# Substitutions in a minibinder against an Mga helix-turn-helix protein

A phenylalanine, the next-to-last residue of the target chain, lies against the binder's first helix amid a cluster of greasy side chains. The target is an Mga helix-turn-helix domain-containing protein from Falseniella ignava, possibly just one domain of it, and the binder has 63 residues in three helices. All structures and outcomes here come from computation, and none from experiment.

Target sequence: MDGRRLILRQILSETTLRKLQLIEHLDLLTNPIEEEQLAAELVVSKRTLKNDIQQINNNFDFLHIHNTCQGIYLTYAEGKNYRAIYRYFLKHELGFRLLDYIFRESNVTLEQVAKELYTSPSTIYRLVNKLNQALEFYHIKICYPSLTFDGEEVDIRFFF

Starting binder: NMGKAAEQLAYLYLFFGSRNPELKPILDEYLDKIENAESKEEEEKILKEAEKIVKEFEEKKKQ

Each round makes substitutions in the working design, the best binder so far, and compares the variant with it.

## Round 1: p.Tyr11His + p.Glu43Lys

Q: Binder Tyr11, in helix 1, rests on target Leu6, Leu8, Phe96 and Phe159 and hydrogen-bonds to the Leu8 backbone. Binder Glu43, in helix 3, pairs with target Arg83. What happens with histidine and lysine in their places?

A: The pair is predicted to be severely damaging, and no reliable bound arrangement emerges. A more polar ring or a reversed charge could be responsible; this round cannot separate them.

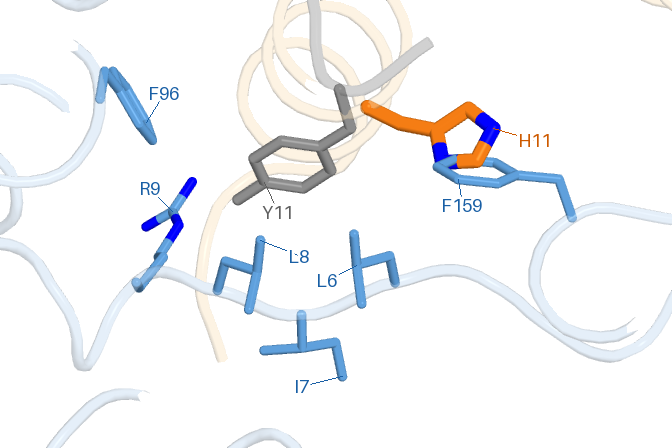
Binder p.Tyr11His laid onto the earlier design's pose, with the old side chain gray, the new one orange, and target residues including Leu6, Leu8, Phe96 and Phe159 blue. These views use one predicted model apiece and draw its polar contacts as dashes; some don't hold up in repeat predictions, and the text doesn't count them.

## Round 2: p.Glu51Ala

Q: Binder Glu51, in helix 3, leans on target Phe160. What does trimming it to alanine do?

A: Computed binding barely moves, and the working design stays. Alanine still reaches Phe160, which suggests that this contact needs no acid group.

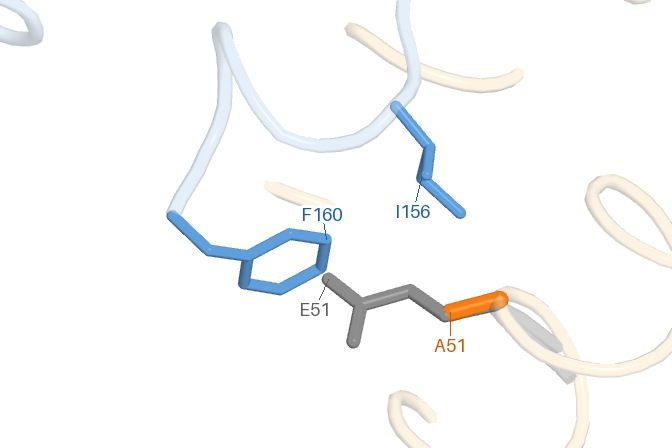
Binder p.Glu51Ala beside target Ile156 and Phe160.

## Round 3: p.Glu7Ala + p.Ser18Thr

Q: Binder Glu7, in helix 1, forms a salt bridge with target Arg9 and lies against Tyr86. Binder Ser18, in the following loop, hydrogen-bonds to target Asp100 and touches Phe103. How do alanine and threonine fare?

A: Together they are computed to be strongly unfavorable, leaving the binder's placement uncertain. Alanine cannot form a salt bridge, and threonine adds a methyl group that might crowd the loop. Either could matter.

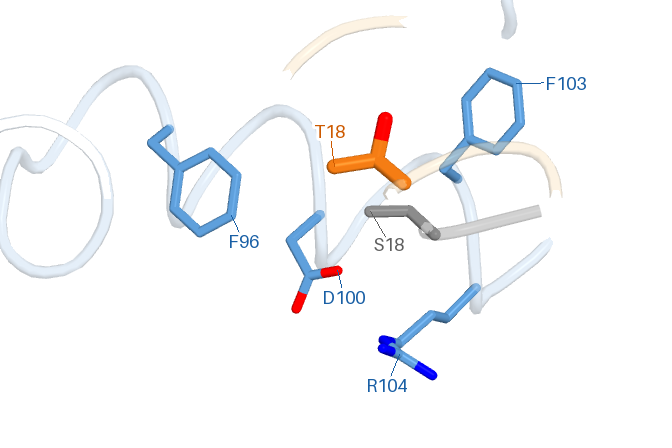
Binder p.Ser18Thr near target Phe96, Asp100, Phe103 and Arg104.

## Round 4: p.Leu47Val

Q: Binder Leu47, in helix 3, only grazes target Arg5. What follows from a change to valine?

A: Computed binding goes down, so leucine stays. Valine makes no lasting target contact, but so small a loss hardly explains the result. Valine's weaker preference for helices may unsettle the binder itself.

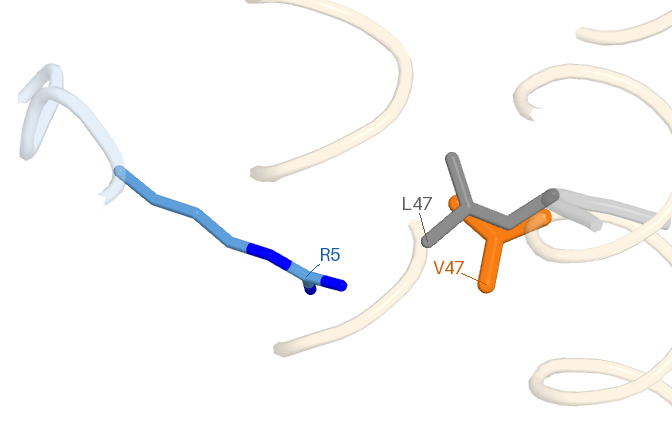
Binder p.Leu47Val with target Arg5.

## Round 5: p.Ala6Ile

Q: Binder Ala6, in helix 1, sits against target Arg83 and Tyr86. What does the larger isoleucine do here?

A: It is expected to reduce affinity and is set aside. Isoleucine meets the same partners, but binder Tyr11 loses its packing with target Leu8 and Phe96, and binder Phe15 also leaves Leu8. The added bulk probably shifts the helix.

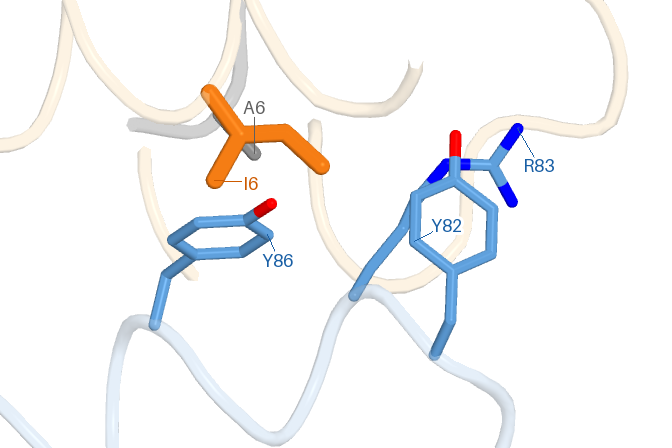
Binder p.Ala6Ile against target Tyr82, Arg83 and Tyr86.

## Round 6: p.Asp28Gln

Q: Binder Asp28, in helix 2, holds target Arg87 through a salt bridge and a backbone hydrogen bond. How does neutral glutamine compare?

A: The substitution is predicted to be tolerated, with no gain, and is not adopted. Glutamine scarcely reaches Arg87, but binder Glu35 now pairs with that arginine, as Asp32 already does. The neighboring acids appear to compensate.

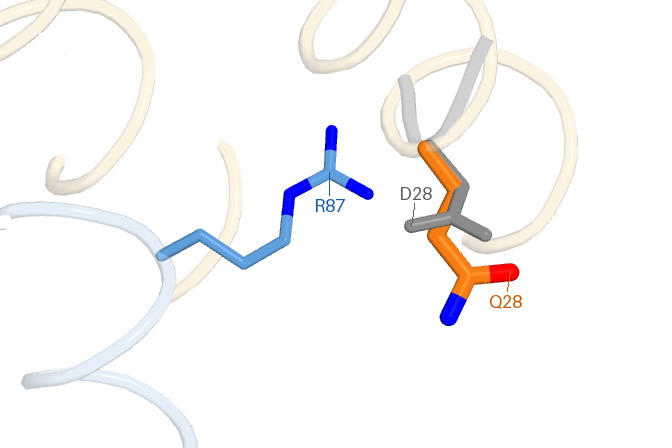
Binder p.Asp28Gln beside target Arg87.

## Round 7: p.Ala6Ile + p.Tyr11Asp

Q: Binder Ala6 contacts target Arg83 and Tyr86, while binder Tyr11 lies in the hydrophobic patch around target Leu8. What comes of combining isoleucine at 6 with aspartate at 11?

A: The variant is inferior by the score and is dropped. Isoleucine keeps alanine's partners. Aspartate touches target Ile7 and hydrogen-bonds to its backbone, giving up tyrosine's contacts. A charge plausibly suits this patch poorly, but p.Ala6Ile is unfavorable alone, so aspartate's share is unclear.

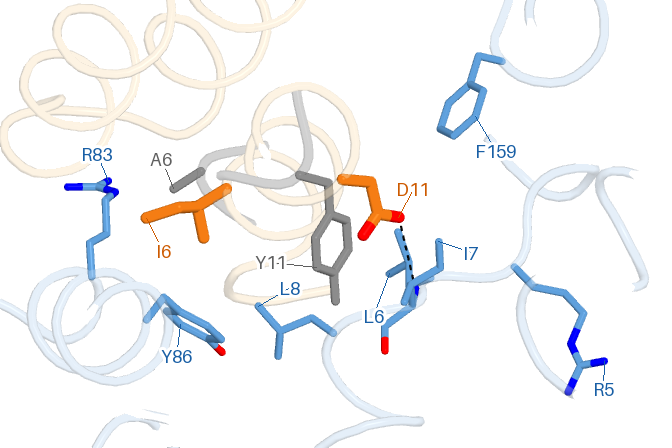
Binder p.Ala6Ile + p.Tyr11Asp among target residues including Ile7, Leu8, Arg83 and Tyr86.

## Round 8: p.Glu7Ala

Q: Binder Glu7 reaches target Arg9 and Tyr86. What does alanine do when it is the only change?

A: Computed binding falls steeply, and no dependable pose is found. The salt bridge likely helps position helix 1. This substitution is enough to account for round 3, leaving the effect of p.Ser18Thr unknown.

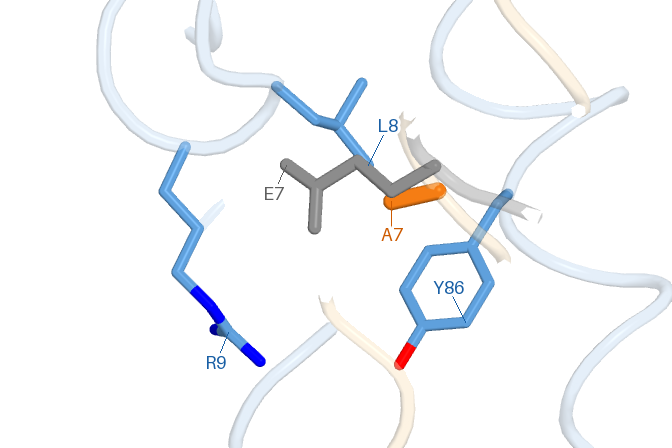
Binder p.Glu7Ala with target Leu8, Arg9 and Tyr86.

## Round 9: p.Met2Ile

Q: Binder Met2, in the loop before helix 1, brushes target Tyr82. What difference does isoleucine make?

A: The two are about level by the score, and methionine stays. Isoleucine only skims target Asp27, Tyr82 and Arg83, so neither side chain seems to contribute much.

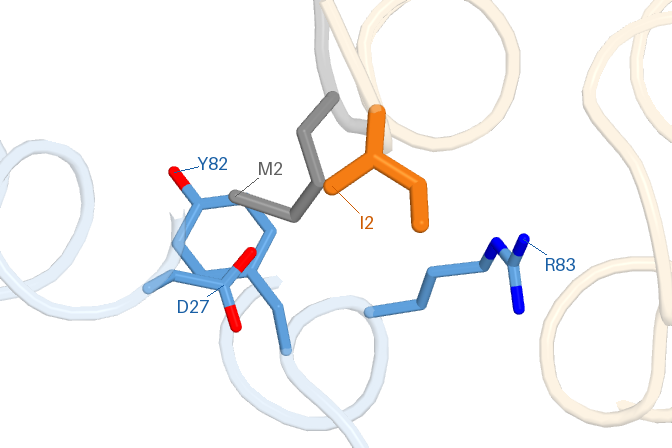
Binder p.Met2Ile near target Asp27, Tyr82 and Arg83.

## Round 10: p.Ser18Tyr

Q: Binder Ser18 sits against target Asp100 and Phe103, hydrogen-bonding to the acid. How does tyrosine, which also carries a hydroxyl, perform?

A: Tyrosine is computed to be unfavorable and is not kept. It spreads over target Phe96, Leu99, Asp100 and Phe103 and hydrogen-bonds to the Leu90 backbone. However, the hydrogen bond to Asp100 disappears, and binder Tyr11 and Leu14 lose contacts. The ring probably competes with its own neighbors for space.

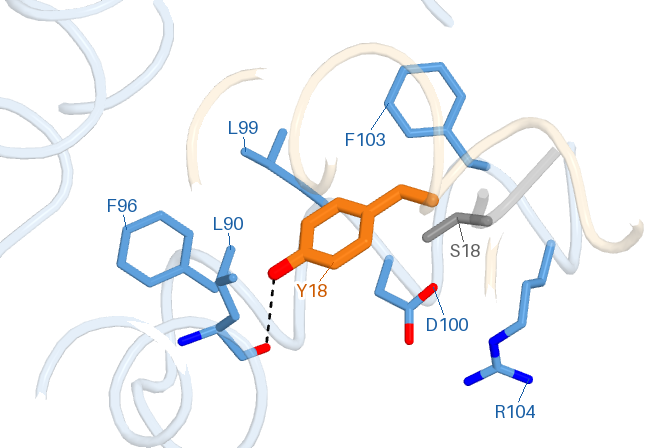
Binder p.Ser18Tyr among target Leu90, Phe96, Leu99, Asp100, Phe103 and Arg104.

## Round 11: p.Glu43Lys

Q: Binder Glu43 forms a salt bridge with target Arg83. What is the effect of lysine alone?

A: It is expected to reduce affinity sharply, and the model cannot place the binder with confidence. Attraction to Arg83 presumably becomes repulsion. This could explain round 1 by itself, so that round gives no verdict on histidine.

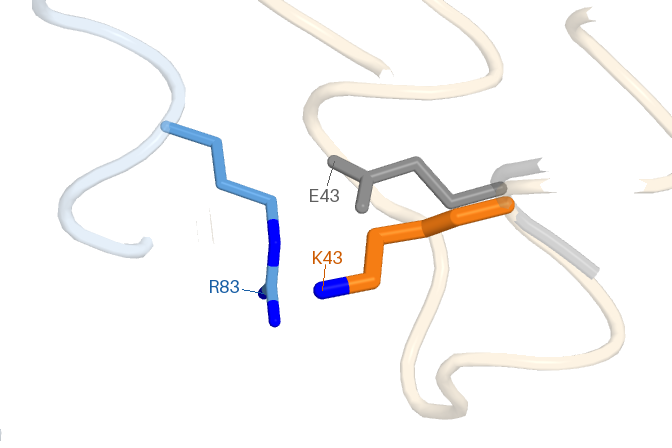
Binder p.Glu43Lys with target Arg83.

## Round 12: p.Phe15Glu

Q: Binder Phe15, in helix 1, nestles among target Leu6, Leu8, Phe103, Phe149, Phe158 and Phe159. What happens with glutamate?

A: The change is predicted to be damaging, and phenylalanine remains. Glutamate retains only Phe103 and Phe159. It likely fills the pocket poorly while bringing a charge into nonpolar surroundings.

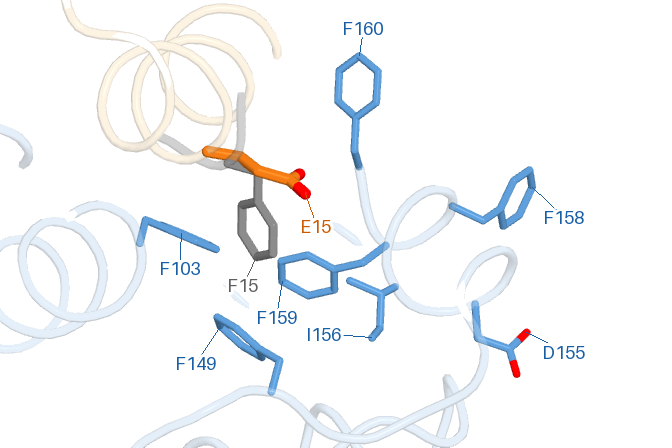
Binder p.Phe15Glu among target residues including Phe103, Phe149, Phe158 and Phe159.

## Round 13: p.Glu51Tyr

Q: Binder Glu51 rests on target Phe160. How does an aromatic ring do in its place?

A: Computed binding is essentially unchanged, as is the working design. Tyrosine covers target Ile156 as well as Phe160, while binder Phe16 loses touch with Phe160. With alanine also neutral, this position seems fairly indifferent to size and charge.

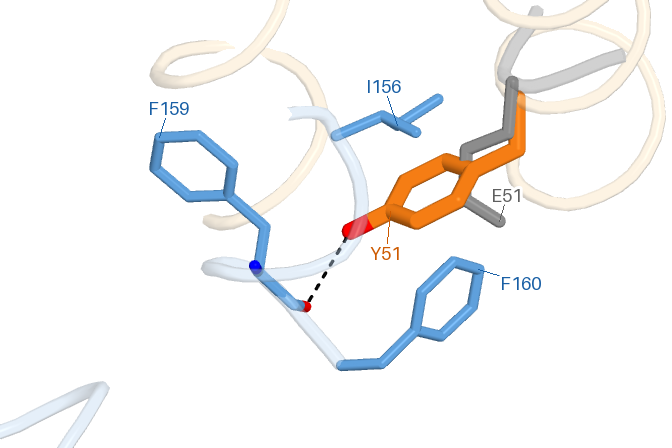
Binder p.Glu51Tyr beside target Ile156, Phe159 and Phe160.

## Round 14: p.Tyr11Ile

Q: Binder Tyr11 contacts target Leu6, Leu8, Phe96 and Phe159 and hydrogen-bonds to the Leu8 backbone. What does isoleucine make of this site?

A: It is predicted to be advantageous, and this variant becomes the working design. Isoleucine settles against target Ile7 and Leu8 without the hydrogen bond, and binder Glu7 gains contact with Leu8. A compact nonpolar side chain may fit better here, although the contacts alone do not explain the gain.

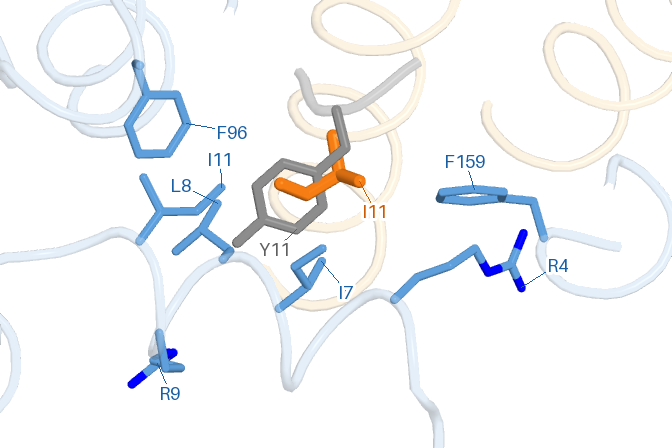
Binder p.Tyr11Ile among target residues including Ile7, Leu8, Phe96 and Phe159.

## Round 15: p.Met2Trp + p.Leu14Trp

Q: Binder Met2 now lightly touches target Tyr82 and Arg83. Binder Leu14, in helix 1, lies on target Phe96, Leu99 and Asp100. What results from tryptophan at both positions?

A: The variant is far inferior by the score and is discarded. Trp2 lies on target Tyr82 and Arg83, with a backbone hydrogen bond to Tyr82, while Trp14 meets Leu90, Phe96, Leu99 and Phe158. Binder Tyr13 loses contact with target Leu90. Crowding is a plausible cause, but neither tryptophan can be singled out.

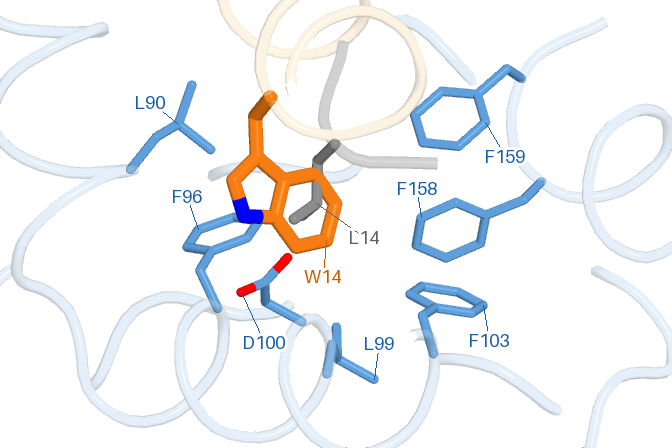
Binder p.Leu14Trp among target residues including Leu90, Phe96, Leu99 and Phe158.

## Round 16: p.Glu7Tyr

Q: Binder Glu7 now pairs with target Arg5 and Arg9, touches Leu8 and hydrogen-bonds to Tyr86. How does tyrosine compare?

A: It is computed to be highly unfavorable, with no trustworthy bound structure, so glutamate stays. Small alanine and large tyrosine give the same outcome, which points to the missing negative charge as the likely cause.

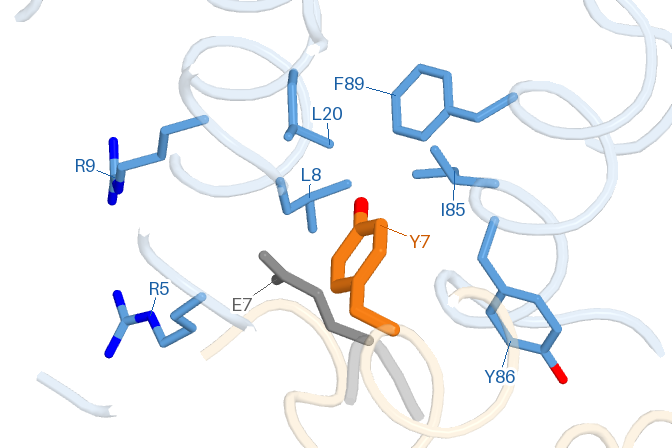
Binder p.Glu7Tyr with target residues including Arg5, Leu8, Arg9 and Tyr86.

## Round 17: p.Arg19Pro

Q: Binder Arg19, in the loop after helix 1, contacts target Phe103 and Val154. Its original salt bridge to target Asp155 has been absent since round 14. What does proline do?

A: Proline is expected to enhance affinity and joins Ile11 in the working design. It keeps the Phe103 contact, while binder Phe15 picks up target Val154. Because proline restricts the backbone, it may hold the loop in a suitable shape.

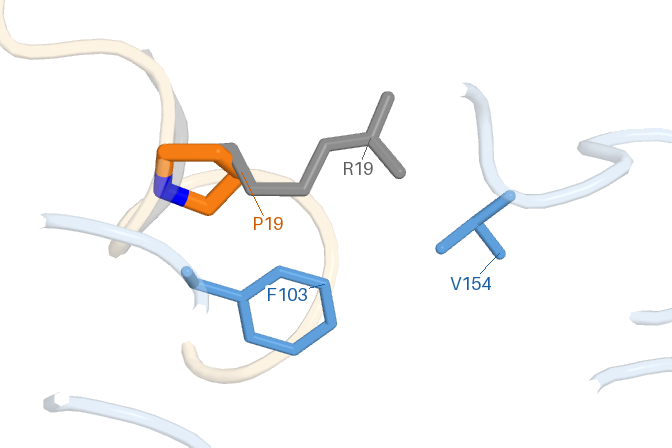
Binder p.Arg19Pro beside target Phe103 and Val154.

## Round 18: p.Asn1Ser

Q: Binder Asn1, at the tip of the chain, makes glancing contact with target Leu28 and Tyr82. What changes with serine?

A: The swap is predicted to be neutral, and asparagine is retained. Serine has no persistent target contact, consistent with a chain end that adds little to the interface.

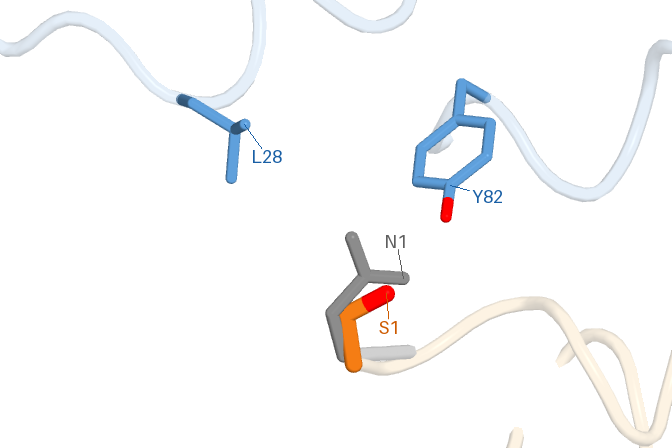
Binder p.Asn1Ser with target Leu28 and Tyr82.

## Round 19: p.Lys24Arg + p.Ile34Val

Q: In helix 2, binder Lys24 sits near the similarly charged target Arg104, and binder Ile34 hydrogen-bonds through its backbone to target Arg83. How do arginine and valine fare?

A: Computed binding goes up, and both enter the working design. Arg24 lies against Arg104 despite their shared charge, binder Tyr13 gains a hydrogen bond to Arg104, and Val34 keeps the backbone bond. Arginines can stack their flat ends, which may help, but the credit cannot be divided between the substitutions.

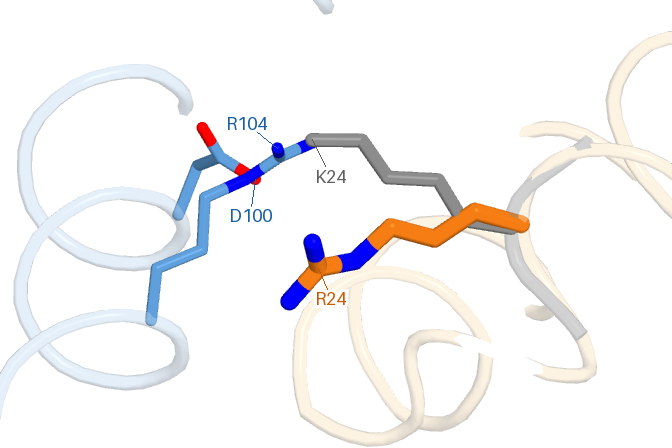
Binder p.Lys24Arg near target Asp100 and Arg104.

## The resulting design

The best design carries p.Tyr11Ile + p.Arg19Pro + p.Lys24Arg + p.Ile34Val. It is far superior to the start by the score, and its interface is predicted with confidence.

Final binder: NMGKAAEQLAILYLFFGSPNPELRPILDEYLDKVENAESKEEEEKILKEAEKIVKEFEEKKKQ

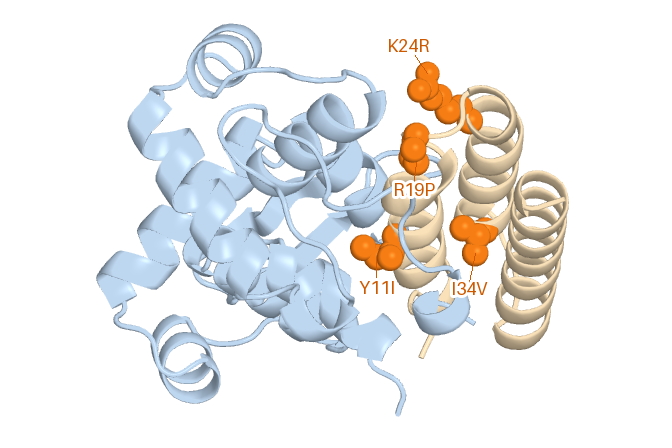
The whole final complex, with the target pale blue, the binder pale orange and the side chains that differ from the start as orange spheres.

## What this target wants from a binder

The predictions favor a hydrophobic face on binder helix 1: compact isoleucine at 11 against target Ile7, Leu8 and Phe159, leucine at 14 against Phe96 and Leu99, and phenylalanine at 15 among Phe103, Phe159 and their nonpolar neighbors.

They also favor acids facing the target's arginines, above all binder Glu7 at Arg9 and Glu43 at Arg83. Around target Arg87, where several binder acids gather, Asp28 appears dispensable. Binder positions 1, 2 and 51 tolerate the single substitutions tried.

The preferred binder keeps small alanine at 6, leucine at 47 and serine at 18, hydrogen-bonded to target Asp100. Proline suits position 19, and Arg24 with Val34 is favored as a pair.

The predictions argue against removing the acid at 7, reversing the charge at 43, putting a charge at 15, or adding bulk at 6 or 18. Tryptophans at 2 and 14 together are also disfavored: touching more of the target does not by itself raise computed binding.